How does a small protein grip a surface where greasy and charged side chains lie close together? That was the problem posed by this site on a bacterial tRNA-specific adenosine deaminase, where a helix and a strand presented tyrosines, isoleucines and a valine alongside arginines and lysines. Every structure and binding outcome here was computed, and none was measured.

The target sequence: MNRHEYYMNIAMAVRKKANCLGRKVGGVMVKDNRIISTGYNGTPEGITNCTDGGCVRCRDRAAYKASVGYDVCICVHAEQNAIISAARFGNPVEGSVVYSTLRPCFDCTKAMLQAKVQAIYYLHDWKHPIGELQEQYEVLQAQFPEGVHQVVMEDPEADWANGVTS

The starting binder, 70 residues long: GDDDELSKEEFIEAQESFVNVEFGDDPEARRIFEAVKAEVIEDLDGEFDPDEHHRPFESEIAAFLAEEDR

In the starting model, the binder's acidic opening loop met target Arg3, its first helix ran across the target's helix and strand, and its third helix reached from target Met1 to Lys17. A script made each variant from the best design so far, which we will call the reference.

The first variant combined Asp3→Leu and Asp4→Glu in the binder's opening loop with Phe18→Tyr in its first helix. The binding outlook was likely negative. Asp4 had formed a salt bridge with target Arg3, and Phe18 had nestled among target Ile10, Val14, Ile35 and Thr38. An added hydroxyl might suit that largely nonpolar patch poorly, but the variant could not be placed reliably, and any of the three replacements could have been responsible.

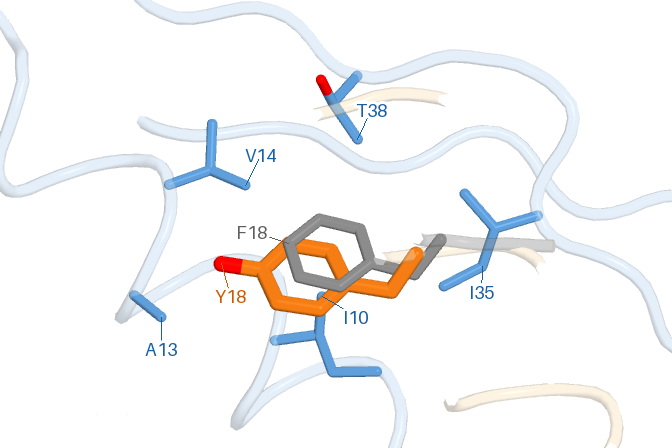
Phe18→Tyr is shown among target Ile10, Val14, Ile35 and Thr38, with the old side chain gray, the new one orange and the target's residues blue. These views use one predicted model apiece and draw its polar contacts as dashes; only those that persist from model to model count as bonds in the text.

With Val21→Tyr in the first helix and Phe57→Trp in the third, binding was expected to decrease. Binder Val21 had rested against target Ile36 and Ser37, while Phe57 had no lasting contact. No dependable complex emerged, so crowding by either larger ring remained only a possibility.

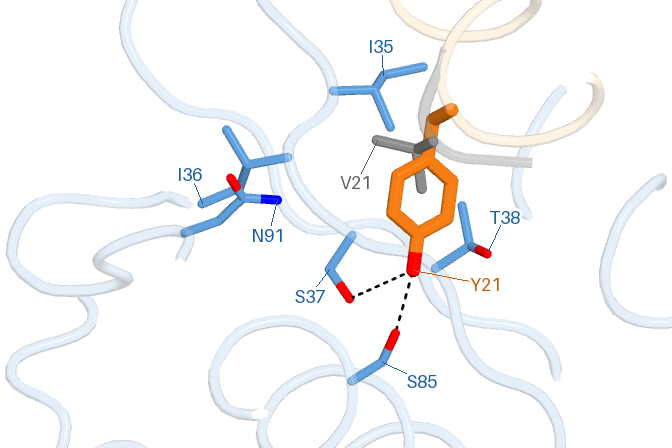
Val21→Tyr is shown beside target Ile35, Ile36, Ser37 and Thr38.

Phe18→Thr, made alone, appeared to compromise predicted binding. The model no longer found a convincing position for the binder. A short, polar threonine presumably could not span the patch from target Ile10 and Val14 on the helix to Ile35 and Thr38 on the strand, as the phenyl ring had.

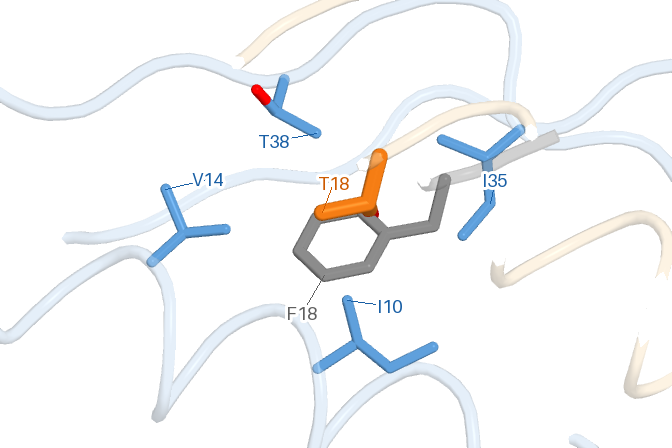
Phe18→Thr is laid onto the reference pose, near target Ile10, Val14, Ile35 and Thr38.

For Gln15→Gly, in the first helix, the outlook was likely neutral. The glutamine had leaned on target Tyr6, whereas glycine offered it a backbone hydrogen bond. New backbone bonds also joined binder Leu6 to target Met1 and binder Phe11 to target Tyr6, perhaps offsetting the lost packing. The starting design remained the reference.

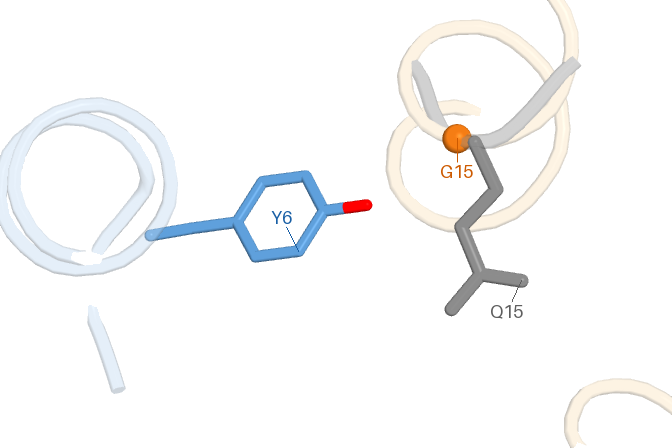
Gln15→Gly is shown beside target Tyr6.

Once Ala14→Tyr and Glu16→Arg entered the first helix, binding was expected to fall. Binder Ala14 had fitted against target Tyr6 and Tyr7, while Glu16 only grazed target Arg34. A large ring may have lacked room where a methyl group sat, although the variant's placement was uncertain and the charge reversal could also have mattered.

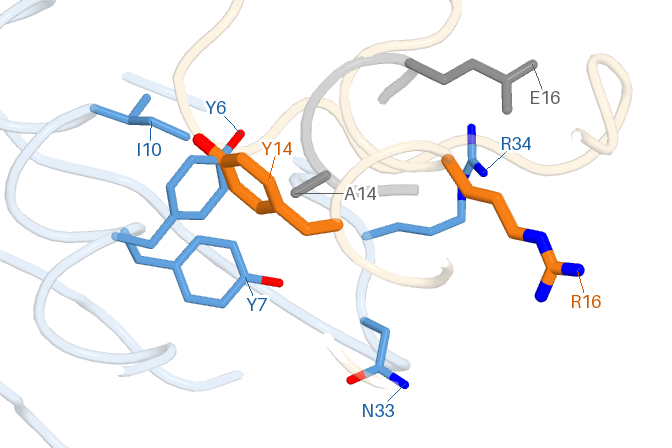
Ala14→Tyr and Glu16→Arg are laid onto the reference pose, near target Tyr6, Tyr7 and Arg34.

Asn20→Trp in the first helix, with Asp51→Tyr in the third, appeared neutral in the calculation. The tryptophan found no steady partner. The tyrosine kept the hydrogen bond to the backbone of target Met1 and added packing there, but binder Asp4 lost its contact with target Asn2 and its salt bridge to target Arg3. Gains and losses may have cancelled, and neither replacement was kept.

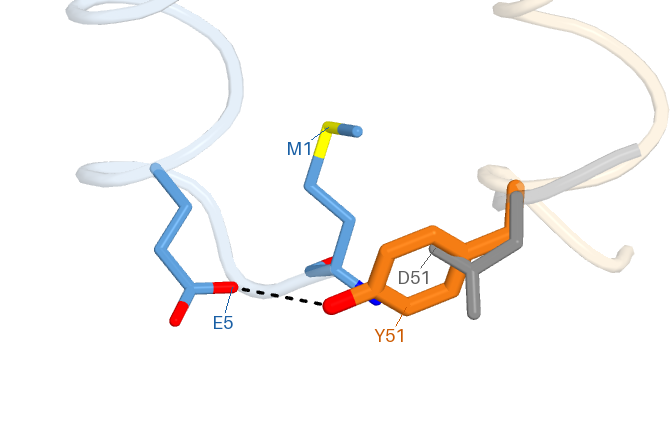
Asp51→Tyr is shown near target Met1 and Glu5.

Leu65→Gln in the third helix and Arg70→Tyr at the binder's tail had a likely negative outlook. Leu65 had lain against target Lys17, and the backbone of Arg70 had hydrogen-bonded to target Asn49. Lysine has a hydrocarbon stem that glutamine might cover less well, but there was no trustworthy complex in which to check this.

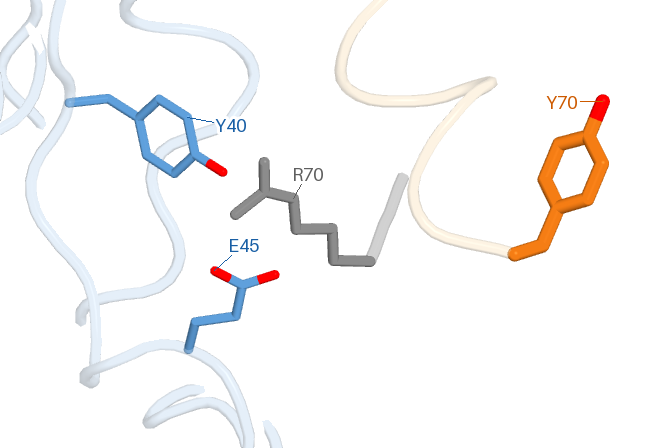
Arg70→Tyr is laid onto the reference pose, near target Tyr40 and Glu45.

With Leu6→Thr in the opening loop, binding was expected to weaken. The leucine had touched both target Arg3 and Tyr6, and without it the binder could not be positioned with confidence. Its longer, nonpolar side chain probably helped to hold the loop against the target.

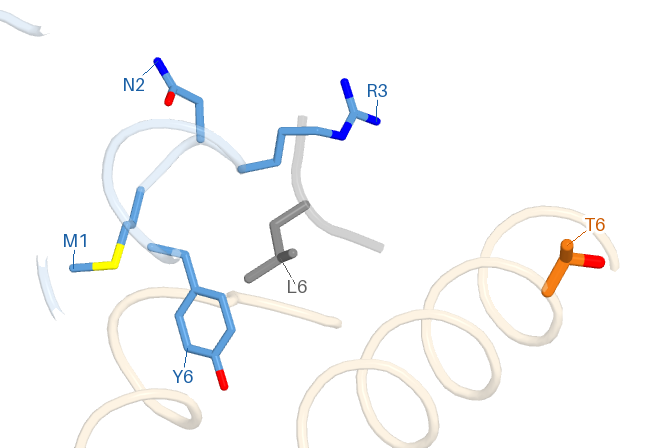
Leu6→Thr is laid onto the reference pose, near target Arg3 and Tyr6.

Asp4→Leu, Phe18→His and, in the third helix, Glu58→Ser together appeared to compromise modelled binding. They removed a charge that had paired with target Arg3, put a more polar ring at the hydrophobic patch, and shortened a side chain that had only brushed target Asn9. No reliable arrangement emerged. The result fitted a preference for phenylalanine at binder position 18 without isolating it.

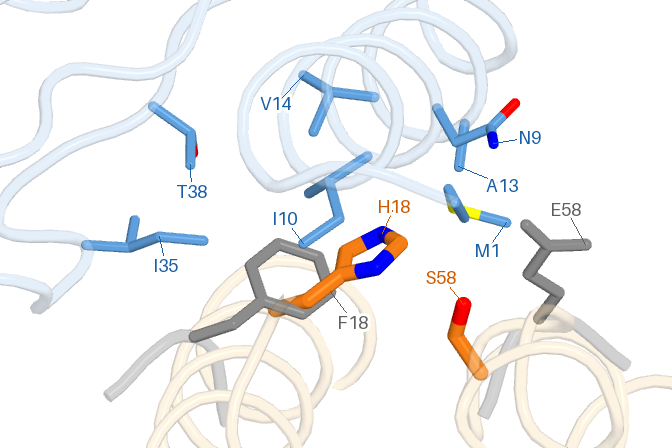
Phe18→His and Glu58→Ser are shown with target Asn9, Ile10, Val14 and Ile35.

The outlook for Glu16→Tyr with Arg70→Ile was likely neutral. Neither new residue engaged the target steadily, so the faint touch on target Arg34 and the bond to target Asn49 seemed dispensable. New contacts from binder Glu10 to target Arg3 and Tyr7, and from binder Phe11 to target Tyr6, may have compensated. The reference stayed unchanged.

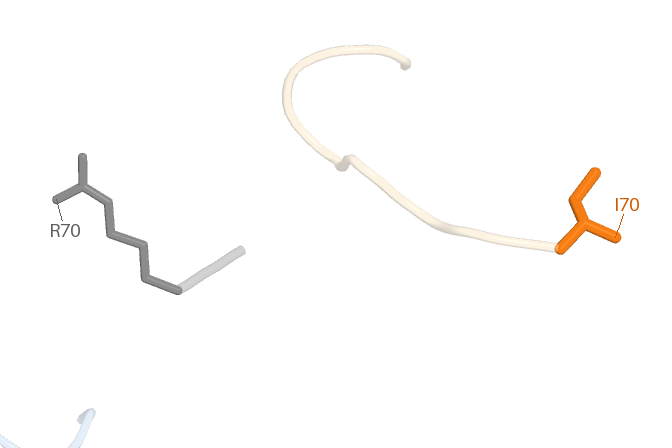
Arg70→Ile is shown with the old binder laid onto the new pose and no target residue close enough to draw.

With Phe57→Lys in the third helix and Glu68→Tyr and Arg70→Asn in the tail, binding was expected to decrease. The variant had no credible placement, and the old contacts explained little: binder Glu68 had scarcely reached target Lys17, and Arg70 had already seemed replaceable. Phe57 might have supported the binder's own fold, but it was never changed alone.

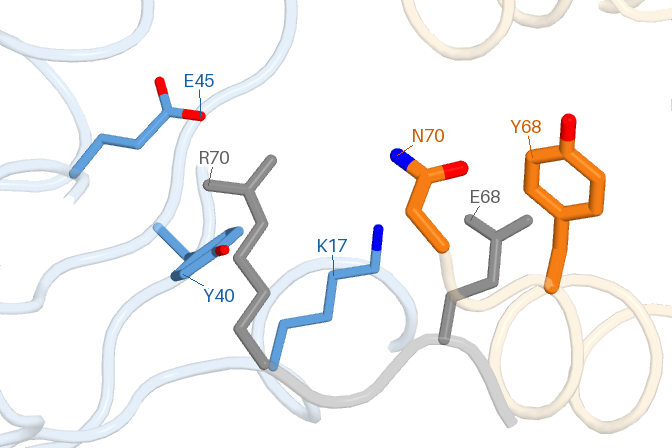
Arg70→Asn and Glu68→Tyr are laid onto the reference pose, near target Lys17, Tyr40 and Glu45.

Ala62→Thr and Ala66→Leu, both in the third helix, appeared to boost predicted binding. Neither alanine had made steady contact, but Thr62 now met target Lys16, and Leu66 lay against target Lys16 and Lys17. Covering the lysine stems plausibly outweighed the loss of the salt bridge between binder Asp4 and target Arg3. The pair was carried forward as the new reference.

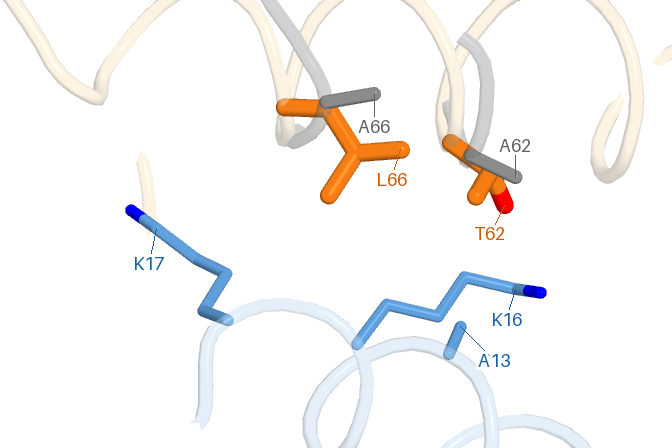
Ala62→Thr and Ala66→Leu are shown with target Ala13, Lys16 and Lys17.

For Asp3→Pro in the opening loop, with His54→Gln and Ser59→Lys in the third helix, the outlook was likely positive. Pro3 preserved the backbone hydrogen bond to target Arg3, Gln54 kept contact with target Met1 but left target Tyr6, and Lys59 had no steady partner. Elsewhere, binder Glu10 gained a hydrogen bond to target Tyr7, and binder Leu65 reached target Ala13. Proline may have stiffened the loop, though the contacts singled out no cause. All three replacements joined the reference.

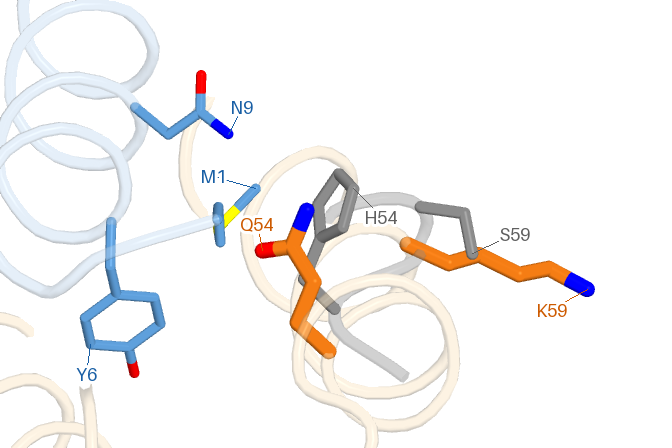
His54→Gln and Ser59→Lys are shown with target Met1, Tyr6 and Asn9.

After Glu13→Arg in the first helix, binding was expected to drop below that of the reference. The glutamate had formed a salt bridge with target Arg34. Arginine still touched that residue, and target Asn33 too, but set one positive charge beside another. Other contacts shifted both ways, yet exchanging attraction for repulsion was the simplest explanation.

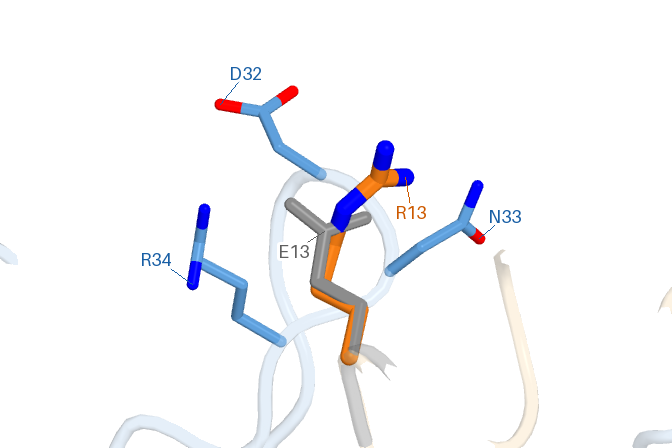
Glu13→Arg is shown beside target Asp32, Asn33 and Arg34.

Glu13→His, paired with Pro50→Ala in the third helix, appeared to impair computed binding. Histidine kept the packing on target Arg34 but offered a hydrogen bond in place of the salt bridge. Ala50 nearly lost touch with target Met1, and binder Leu65 left target Ala13. Although the causes could not be separated, both variants at binder position 13 suggested that its negative charge mattered.

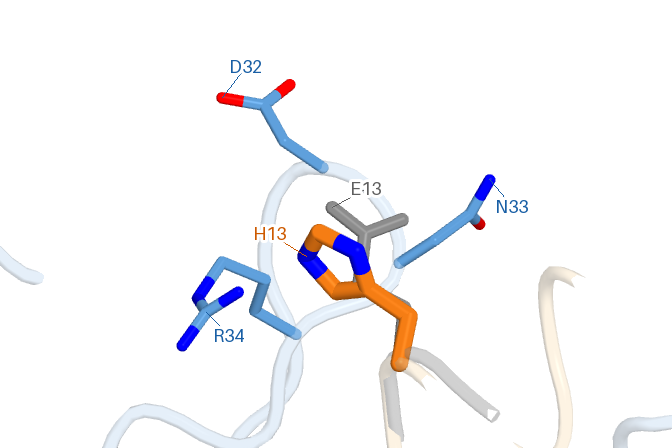
Glu13→His is shown beside target Asp32, Asn33 and Arg34.

Leu6→Trp had a likely negative outlook. The tryptophan still lay against target Arg3 and Tyr6, but the loop's contacts rearranged, with binder Pro3 taking over from Asp4 the packing on target Asn2 and the backbone pairing with target Arg3. Since threonine had also fared worse, this position seemed to favor a nonpolar side chain of about leucine's size.

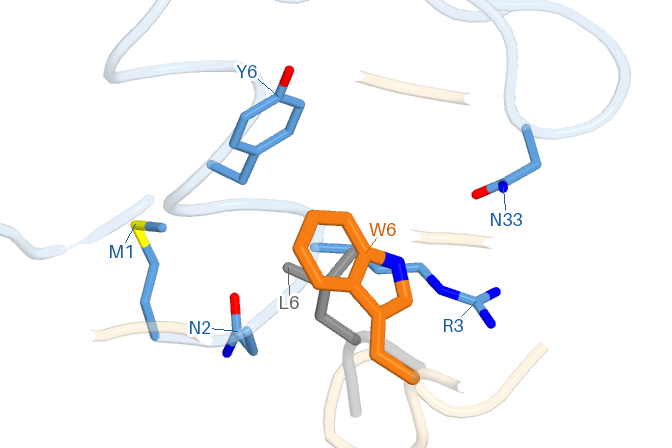
Leu6→Trp is shown with target Asn2, Arg3 and Tyr6.

With Leu65→Met in the third helix, binding was expected to increase. Methionine stayed against target Lys17 while giving up target Ala13. Binder Glu22 recovered a salt bridge to that lysine, seen in the starting model, while binder Asp51 settled against target Met1 and binder Gln54 hydrogen-bonded to target Asn9. Two backbone bonds to target Arg3 were lost. A flexible side chain that, unlike glutamine, remained nonpolar may have let the helices seat better. This variant became the reference.

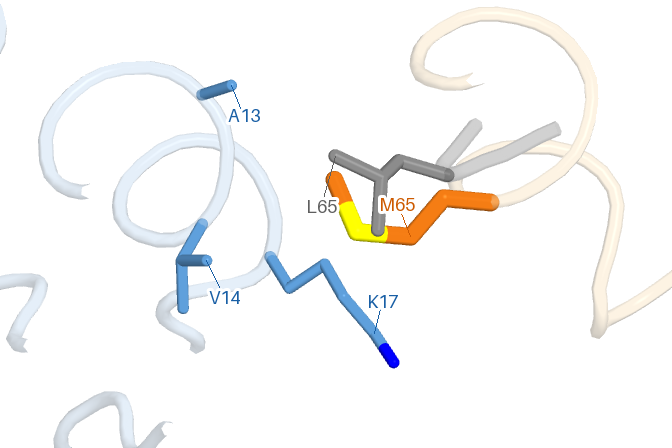
Leu65→Met is shown with target Ala13, Val14 and Lys17.

Val36→Phe, in the binder's second helix, appeared to compromise predicted binding severely. Neither side chain made steady contact with the target. Binder Glu10 lost its hold on target Tyr7 and binder Phe11 its bond to target Tyr6, but other contacts formed, so the interface did not explain so large a fall. The bulky ring may have disturbed packing between the binder's own helices.

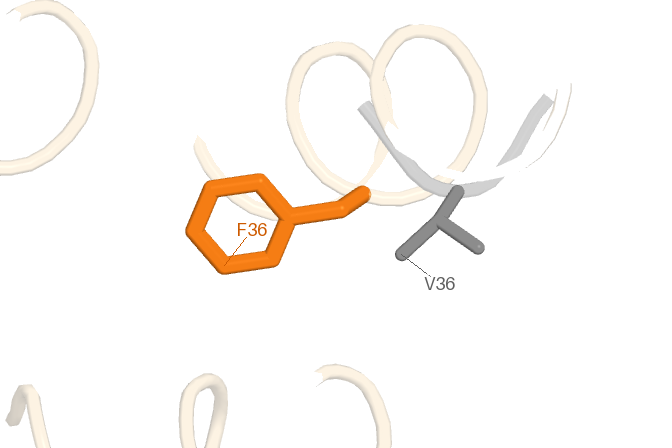
Val36→Phe is shown with no target residue close enough to draw.

For Gln15→Thr in the first helix with Glu58→Leu in the third, the outlook was likely positive. Gln15 had both touched and hydrogen-bonded to target Tyr6, and threonine now bonded to it through backbone and side chain. Leu58 rested on target Asn9, which the glutamate had hardly reached. Binder Glu5 regained its backbone bond to target Arg3, and binder Gln54 met target Tyr6. Binder Glu10 and Phe11 lost the same contacts as in the previous variant, suggesting that those losses were not decisive. Both replacements were kept, with their separate contributions unknown.

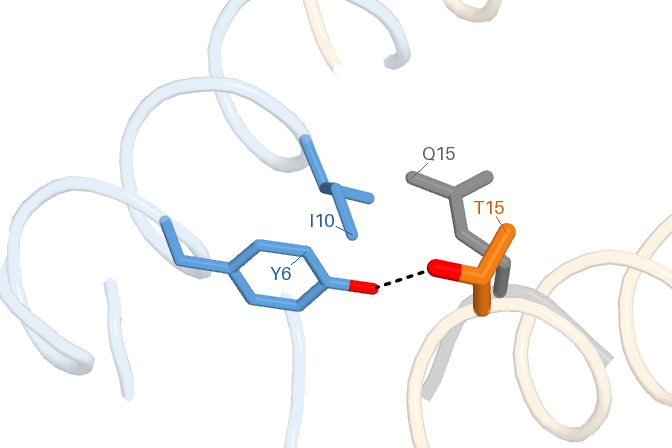
Gln15→Thr is shown beside target Tyr6 and Ile10.

That variant was the best overall, and it was predicted to bind far better than the starting design. It carried Asp3→Pro, Gln15→Thr, His54→Gln, Glu58→Leu, Ser59→Lys, Ala62→Thr, Leu65→Met and Ala66→Leu, and its interface was modelled with confidence.

The final sequence: GDPDELSKEEFIEATESFVNVEFGDDPEARRIFEAVKAEVIEDLDGEFDPDEHQRPFLKEITAFMLEEDR

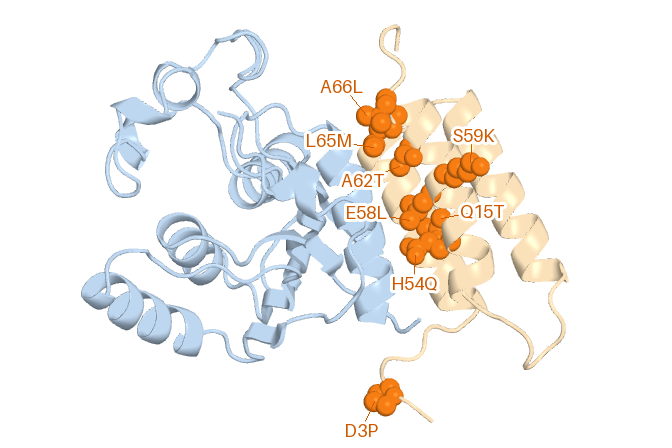
The whole final complex is shown with the target pale blue, the binder pale orange and the side chains that differ from the start as orange spheres.

So what did this target want from a binder? Along the first helix, the predictions favored phenylalanine at position 18 for the patch around target Ile10 and Ile35, and a negative charge at 13 opposite target Arg34. In the opening loop, they favored a medium-sized hydrophobic residue at 6 against target Arg3 and Tyr6. With less certainty, because the replacements came in groups, they favored compact side chains at binder positions 14 and 21, and threonine at 15. Binder Glu10, Ser17 and Glu22 supplied polar links to target Arg3, Ile35 and Lys17, respectively, but were never varied.

Along the third helix, the predictions favored fuller coverage of the target's helix: glutamine at 54 and leucine at 58 around target Asn9, then threonine at 62, methionine at 65 and leucine at 66 over target Ala13, Lys16 and Lys17. Of these, only the methionine was tested alone. They argued against a more polar residue at binder position 18, a positive charge at 13, a much smaller or larger residue at 6, and an aromatic ring at 36, even though that position lay away from the interface.